# A nanobody on the helical face of a Nitrosomonadales transporter

The surface this nanobody covered was mostly helical, with two glutamates, a patch of small and medium hydrophobic side chains, and a glutamine-rich helix end running into a loop. It belongs to a transporter from Nitrosomonadales, and the sequence may represent just one domain. All structures and binding effects here were computed rather than measured, so they could be mistaken.

Target sequence: MGDIKKTASLPSLEGITLEVIVTRLSESMGWEAMAAVVPVRCFTHDPSIKSSLKFLRRTPWARKKVEQLYLQQAQGSVESDFSYRDRH

Starting nanobody: QVKLQQSGGGLVQPGGSLRLSCAASESVSGVTNRGWYRQAPGNQRELVATILSNGMTVYADSVKGRFTISRDNAKNTVYLQMNNLEPGDTAVYYCNLRARIGPGRFKDYWGQGTQVTVSS

Co-folded model of the target and the binder:
Amino acid sequence: MGDIKKTASLPSLEGITLEVIVTRLSESMGWEAMAAVVPVRCFTHDPSIKSSLKFLRRTPWARKKVEQLYLQQAQGSVESDFSYRDRH
Amino acid sequence: QVKLQQSGGGLVQPGGSLRLSCAASESVSGVTNRGWYRQAPGNQRELVATILSNGMTVYADSVKGRFTISRDNAKNTVYLQMNNLEPGDTAVYYCNLRARIGPGRFKDYWGQGTQVTVSS
């Protein structure tokens, strides 16, 4: 019984608001690390939840990247551990 | 109480390599990321590299391609391999561990710092 789907689909963002996403990312990784992944000024110049939400709601490409970062963070701990420990 | 013990710094010529290590004295619940920051005299502390709990790595632009962060969760240790070092990399390097300690509450733990000096 080892049906391991090689699934490309992540769990959806169902029920998760953009505010929750930005809050969780900024708390877990910090604004500096977020800016290194998604280089937008609202993460580097007086960053806040409020200013980030204002920008991201108006900027679909940036919102998508932030959402993707959140999903990557949620799914990838098993794969990443093997990648880094011994590089296979 | 958790302590972060650093090792591996020192003096090296430009183009050289060093490997930094940072061991936590015990396992920490709720770790969100571990990483490395540096501070040169007269400057603010800056991010060098961090590895998230999911294994994703993030690097400052100034070190991309030269530095590699890695971890060994079984040993509670994070590493920074620094290659092709430049005089601008001279700084005190601090390891960091960030953990969630309650709803909306996070704590940063810091190592004691280790000097890296790149000089001809």

Residues are numbered sequentially along each chain, not by an antibody scheme. Each mutant was made from the best design so far and compared with it.

## The glutamates and the CDR2 contacts

The first mutation was G104R, in the binder's CDR3, where the glycine only grazed target E27. It was predicted to make a better binder and was kept. The arginine lay against E27 and formed a salt bridge, so charge pairing may have helped.

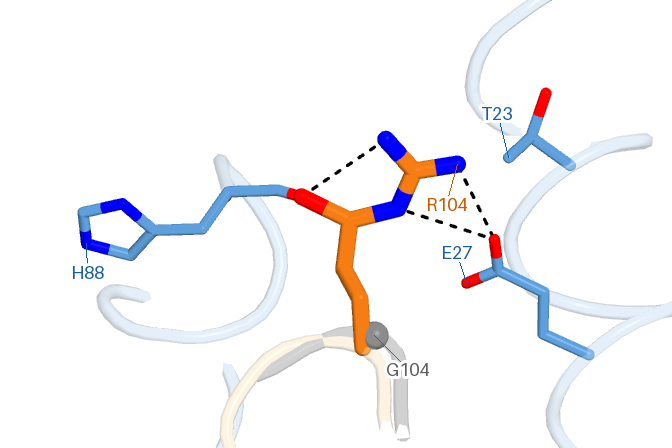
G104R near target T23, E27 and H88, with the old side chain gray, the new one orange and target residues blue. Throughout, dashed lines are the polar contacts of just the one model drawn; the text goes by what most predictions agree on, which may be fewer bonds.

M56K replaced a CDR2 methionine that rested on target V37 and L69. Introducing it decreased the predicted affinity, and it was dropped. The mutant could not be placed reliably on the target; a charged amine probably suited those hydrophobic neighbors poorly.

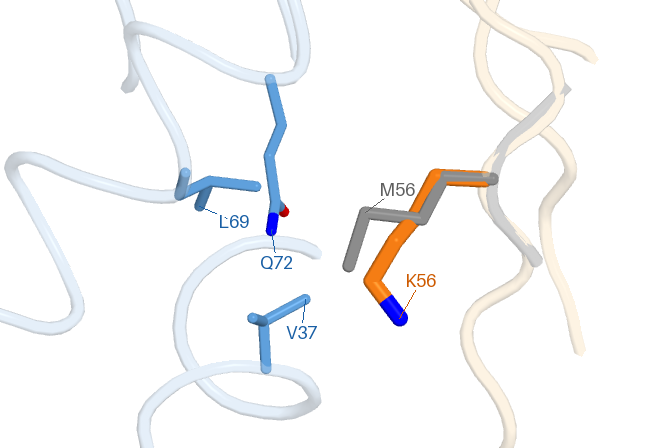
M56K laid onto the earlier pose, with target V37, L69 and Q72.

N54S shortened a CDR2 residue that hydrogen-bonded to the backbone of target Q72 and touched G76. The modelled grip tightened, and the mutation was carried forward. Serine hydrogen-bonded to Q73 and nestled against both Q73 and G76, perhaps fitting this helix end more easily. Elsewhere, binder N33 gained a hydrogen bond to the target's S28 backbone, while binder R45 lost a salt bridge with target E32.

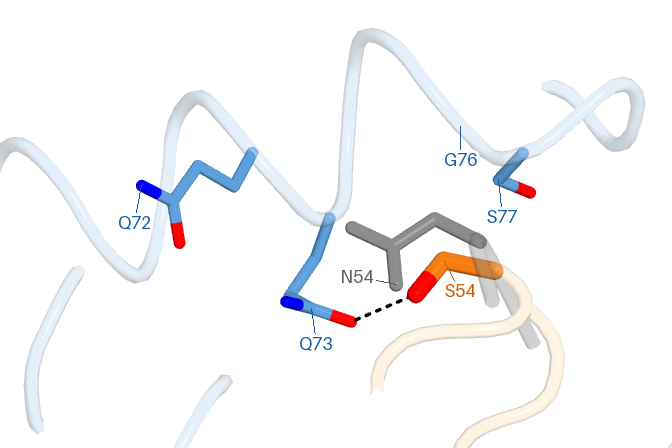
N54S beside target Q72, Q73, G76 and S77.

D108R reversed the charge of a CDR3 residue with no consistent target contact. The predicted association improved, and this mutant became the best design so far. R108 formed a salt bridge with target E32, so replacing a like charge with an opposite one was the likely benefit. Binder Y37 also gained a hydrogen bond to E32, while CDR1 let go of target S28 and binder N33 bonded to the M29 backbone instead.

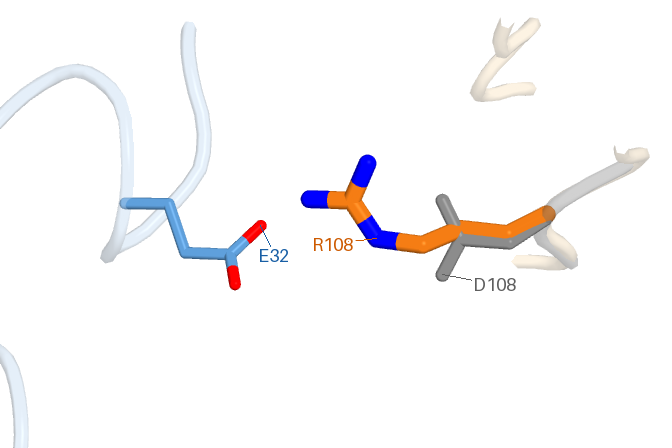
D108R with target E32, the old binder laid onto the new pose.

T50Y enlarged a CDR2 threonine that brushed target A33. The mutant ranked far lower for predicted binding and was discarded. Tyrosine did press against A33, so the contacts did not explain the loss, though the ring may have been too bulky for this spot.

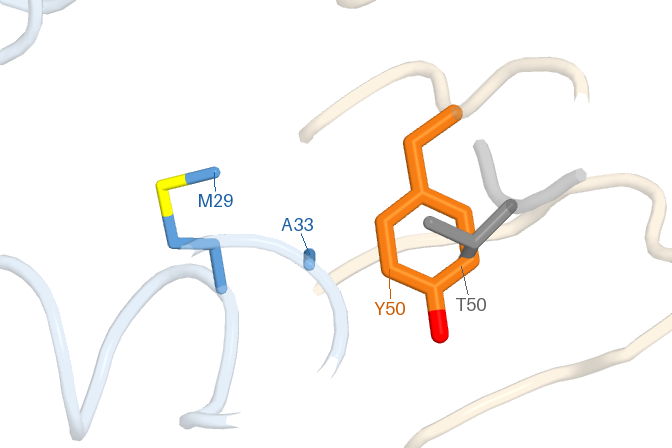
T50Y near target M29 and A33.

R34M in CDR1 and T57I in CDR2 were made together, both at positions without a lasting target contact. The computed association was about on par with the best design so far, and neither was kept. The new side chains did not engage the target either, and binder Y37 lost its hydrogen bond to target E32 at no evident cost.

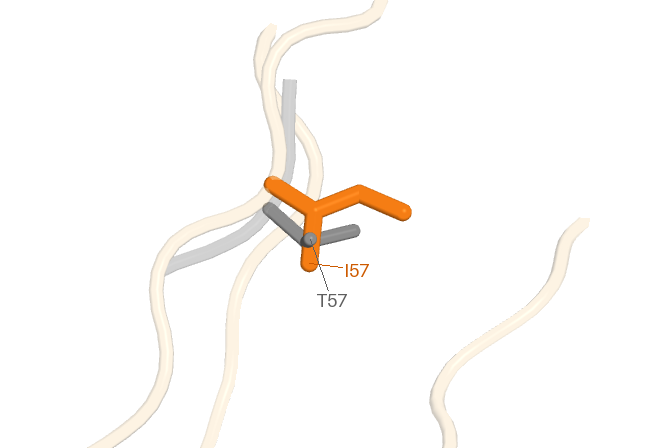
T57I, with no target residue close enough to be drawn.

## CDR1 and CDR3 around target S26 to M29

F106V removed a CDR3 ring that lay against target E27. It was predicted to leave a poorer binder and was dropped. Valine made no stable contact, and the salt bridge from binder R104 to E27 disappeared too. The smaller side chain probably could not cover the glutamate as the ring had.

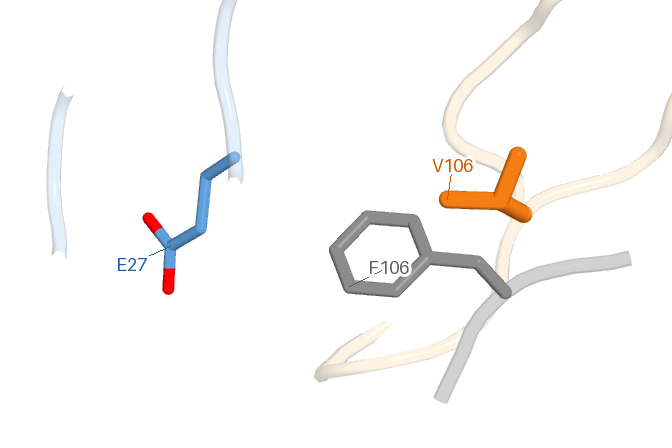
F106V beside target E27.

T32Y and R98T came as a pair. In the binder, CDR1 residue T32 skimmed target E27 and S28, while CDR3 residue R98 hydrogen-bonded to the backbone of S26 and E27. Introducing both sharply decreased the predicted affinity, and they were discarded. No trustworthy pose emerged. Threonine was presumably too short to replace the arginine's bonds, but the pair could not show each mutation's share.

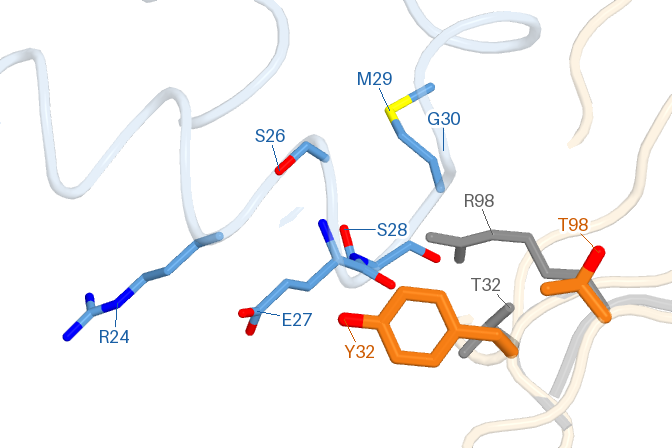
T32Y and R98T laid onto the earlier pose, with target R24 and S26 through G30.

R98Y changed that backbone-binding arginine alone. The modelled grip loosened greatly, and R98 stayed. Tyrosine hardly reached target E27, the binder shifted, and the salt bridges from its R104 and R108 were both lost. The arginine's hydrogen bonds may therefore have helped position the whole loop.

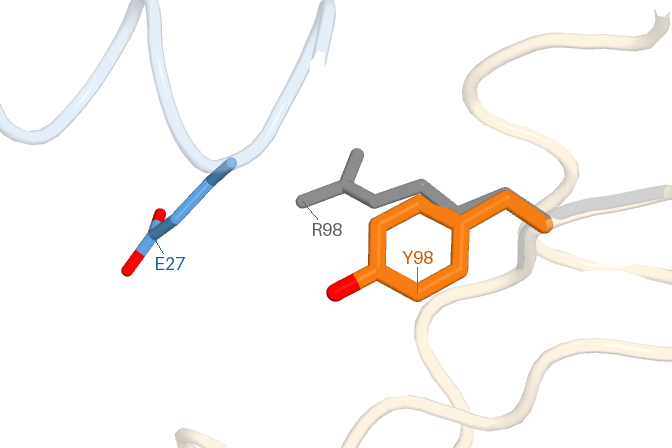
R98Y near target E27, the old binder laid onto the new pose.

T32E and F106Y altered the binder threonine near target E27 and S28 together with the ring covering E27. The predicted association deteriorated severely, and neither was retained. The model found no dependable placement. An added negative charge near E27 was a plausible cause, although the new tyrosine hydroxyl could also have contributed.

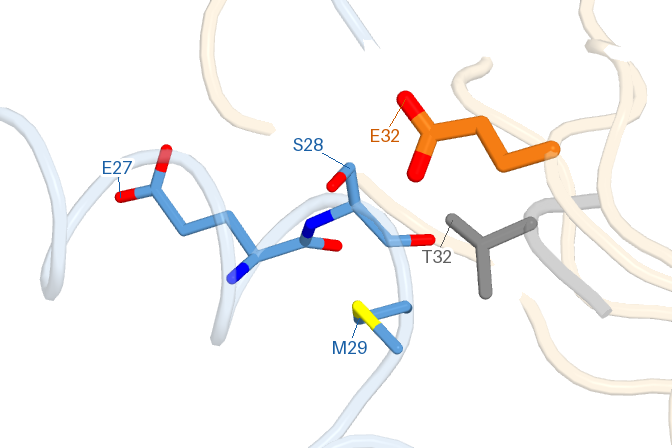
T32E near target E27, S28 and M29.

T32L put a hydrophobic side chain at the same lightly touching position. The mutant ranked about equally for predicted binding and was not adopted. Leucine, like threonine, only grazed target E27 and S28. Nearby contacts reshuffled, with binder R98 trading its backbone bond to S26 for one to S28, apparently without net benefit.

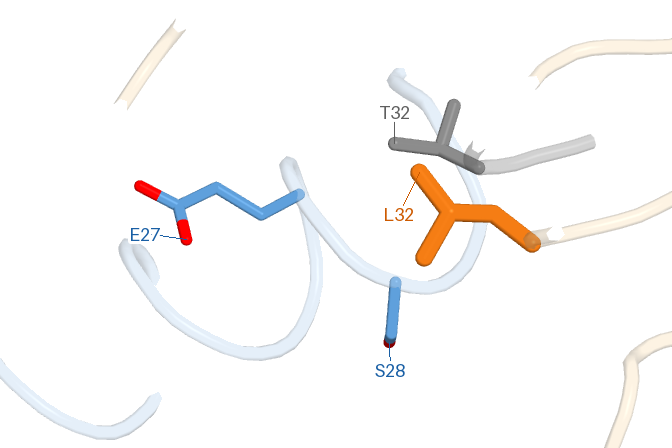
T32L beside target E27 and S28.

R98K kept the positive charge of the binder residue that bonded to the target's S26 and E27 backbone. Its computed association was strongly disfavored, and it was dropped. Lysine held only the bond to E27, while binder N33 and Y37 lost theirs to target M29 and E32. Charge alone seemed insufficient: arginine's broad guanidinium group can bridge neighboring carbonyls more readily than lysine's single amine.

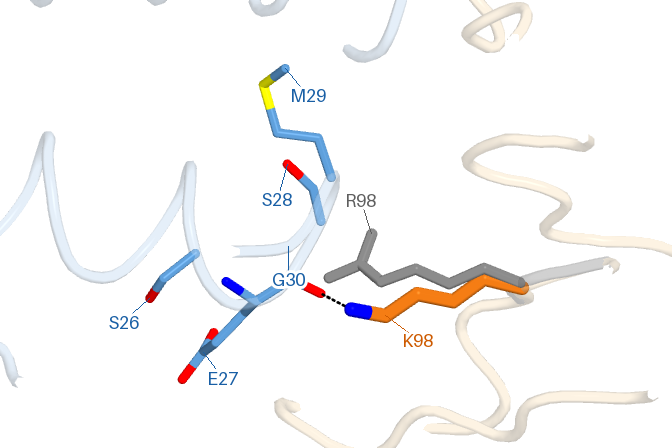
R98K with target S26 through G30, the old binder laid onto the new pose.

N33F replaced the CDR1 asparagine that touched target M29 and hydrogen-bonded to its backbone. It was predicted to give a poorer binder and was set aside. Phenylalanine still leaned on M29, but the hydrogen bond was gone, as were binder Y37's contacts with target E32. A polar side chain seemed to serve better here than hydrophobic bulk.

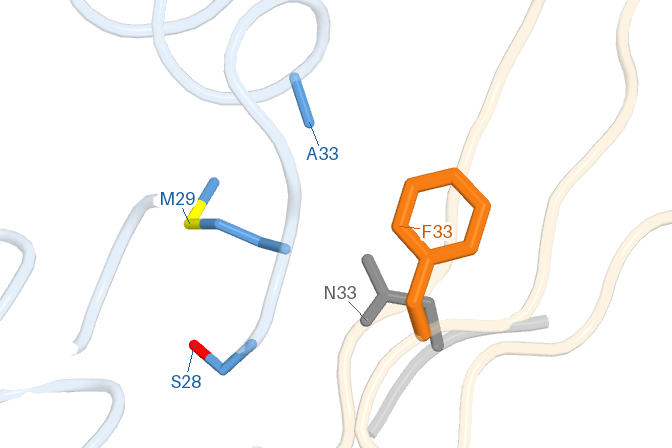
N33F with target S28, M29 and A33, the old binder laid onto the new pose.

R104G undid the first mutation, removing a salt bridge to target E27. Predicted affinity was essentially unchanged, and the arginine remained. Glycine made only glancing contact with E27. The bridge thus seemed dispensable by this stage, which suggested that F106V had suffered mainly from losing the ring itself.

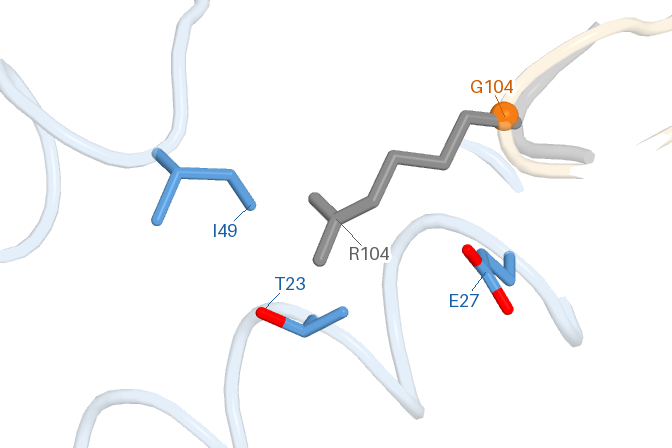
R104G near target T23, E27 and I49.

## The hydrophobic patch and its borders

V58I lengthened a CDR2 valine that sat against target V37. The modelled grip neither tightened nor loosened appreciably, so valine was retained. Isoleucine reached target M29 as well as V37, and the patch appeared to accept either side chain.

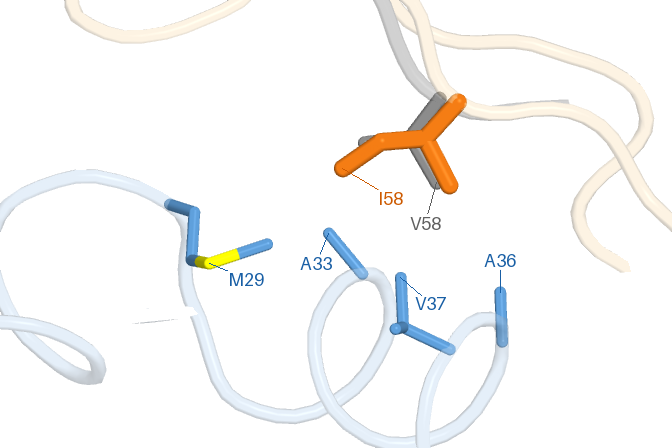
V58I among target M29, A33, A36 and V37.

R98V put a short hydrophobic residue in place of the binder arginine bonded to the target's S26 and E27 backbone. The predicted association deteriorated drastically, and the mutation was discarded. No reliable pose was obtained. Valine's side chain cannot donate hydrogen bonds, so the result fitted the inference that this site needed arginine's reach and multiple donors.

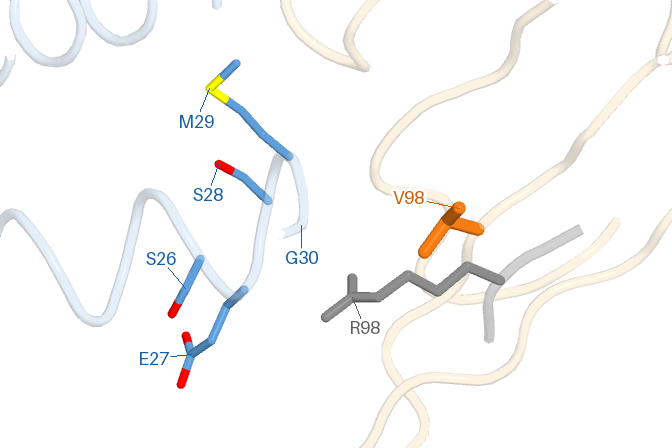
R98V with target S26 through G30.

T32I returned to the binder threonine at the fringe of target E27 and S28. The mutant ranked far lower for predicted binding and was dropped. Isoleucine settled against S28, and binder Y37 lost its bond to target E32. That bond had also vanished with the tolerated leucine, so the contacts left the difference unexplained.

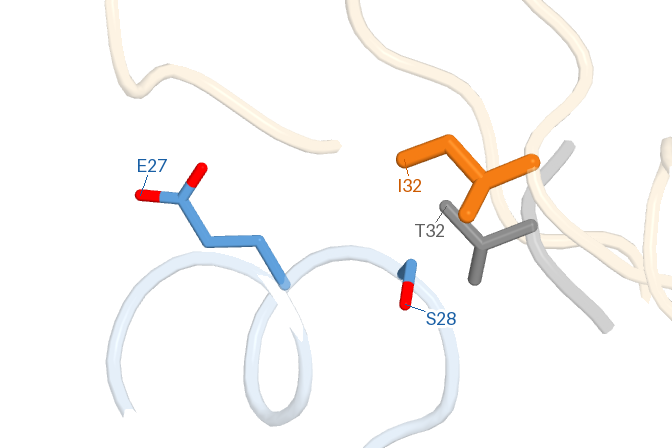
T32I beside target E27 and S28.

M56Y and K107R were introduced together. The CDR2 methionine by then lay along target L69, Q72 and Q73, whereas the CDR3 lysine had no regular contact. The computed association was favored over the best design so far, and both were kept. Y56 preserved all three contacts and added a hydrogen bond to Q72, while R107 stayed unengaged. A ring with a polar tip plausibly suited this mixed surface, but neither mutation was tested alone, so the gain belonged to the pair.

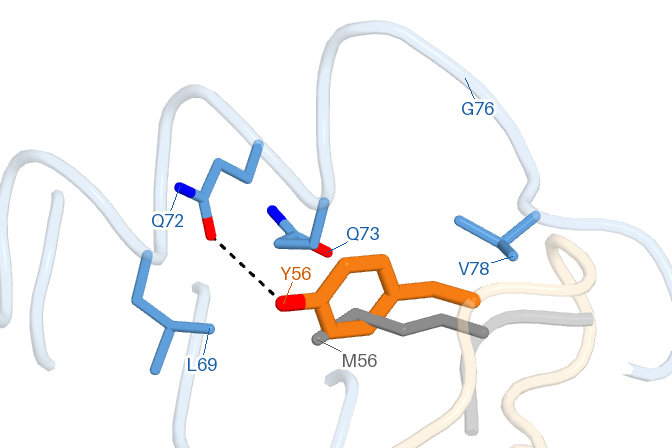
M56Y with target L69, Q72, Q73, G76 and V78.

## What the target wants from a binder

The best design overall carried N54S, M56Y, G104R, K107R and D108R. It was predicted to bind far better than the starting nanobody, and its interface was modelled with confidence.

Final nanobody: QVKLQQSGGGLVQPGGSLRLSCAASESVSGVTNRGWYRQAPGNQRELVATILSSGYTVYADSVKGRFTISRDNAKNTVYLQMNNLEPGDTAVYYCNLRARIGPRRFRRYWGQGTQVTVSS

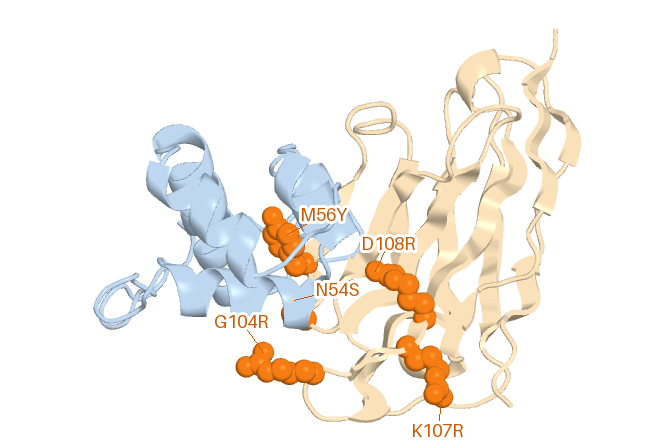
The final complex, with the target pale blue, the binder pale orange and side chains that differ from the start as orange spheres.

Above all, the predictions favored arginine at binder position 98, hydrogen-bonding to the backbone of target S26 and E27; even lysine fell far short. They also favored asparagine at 33 for the target's M29 backbone, phenylalanine at 106 over target E27, and arginine at 108 opposite target E32. In the final model, the salt bridge to E27 came from binder R100, which was never varied, and R104 appeared optional.

On the hydrophobic patch, binder L47 and L52, also untested, covered target A33 and M29, and either valine or isoleucine at 58 suited target V37. Toward target Q72 and Q73, the predictions favored serine at 54 and, with the caveat that it arrived alongside K107R, tyrosine at 56.

They disfavored any tested replacement of binder R98, lysine at 56, valine at 106, and the aromatic rings tried at 33 and 50. Binder position 32 tolerated leucine but not isoleucine, and offered no predicted gain over threonine.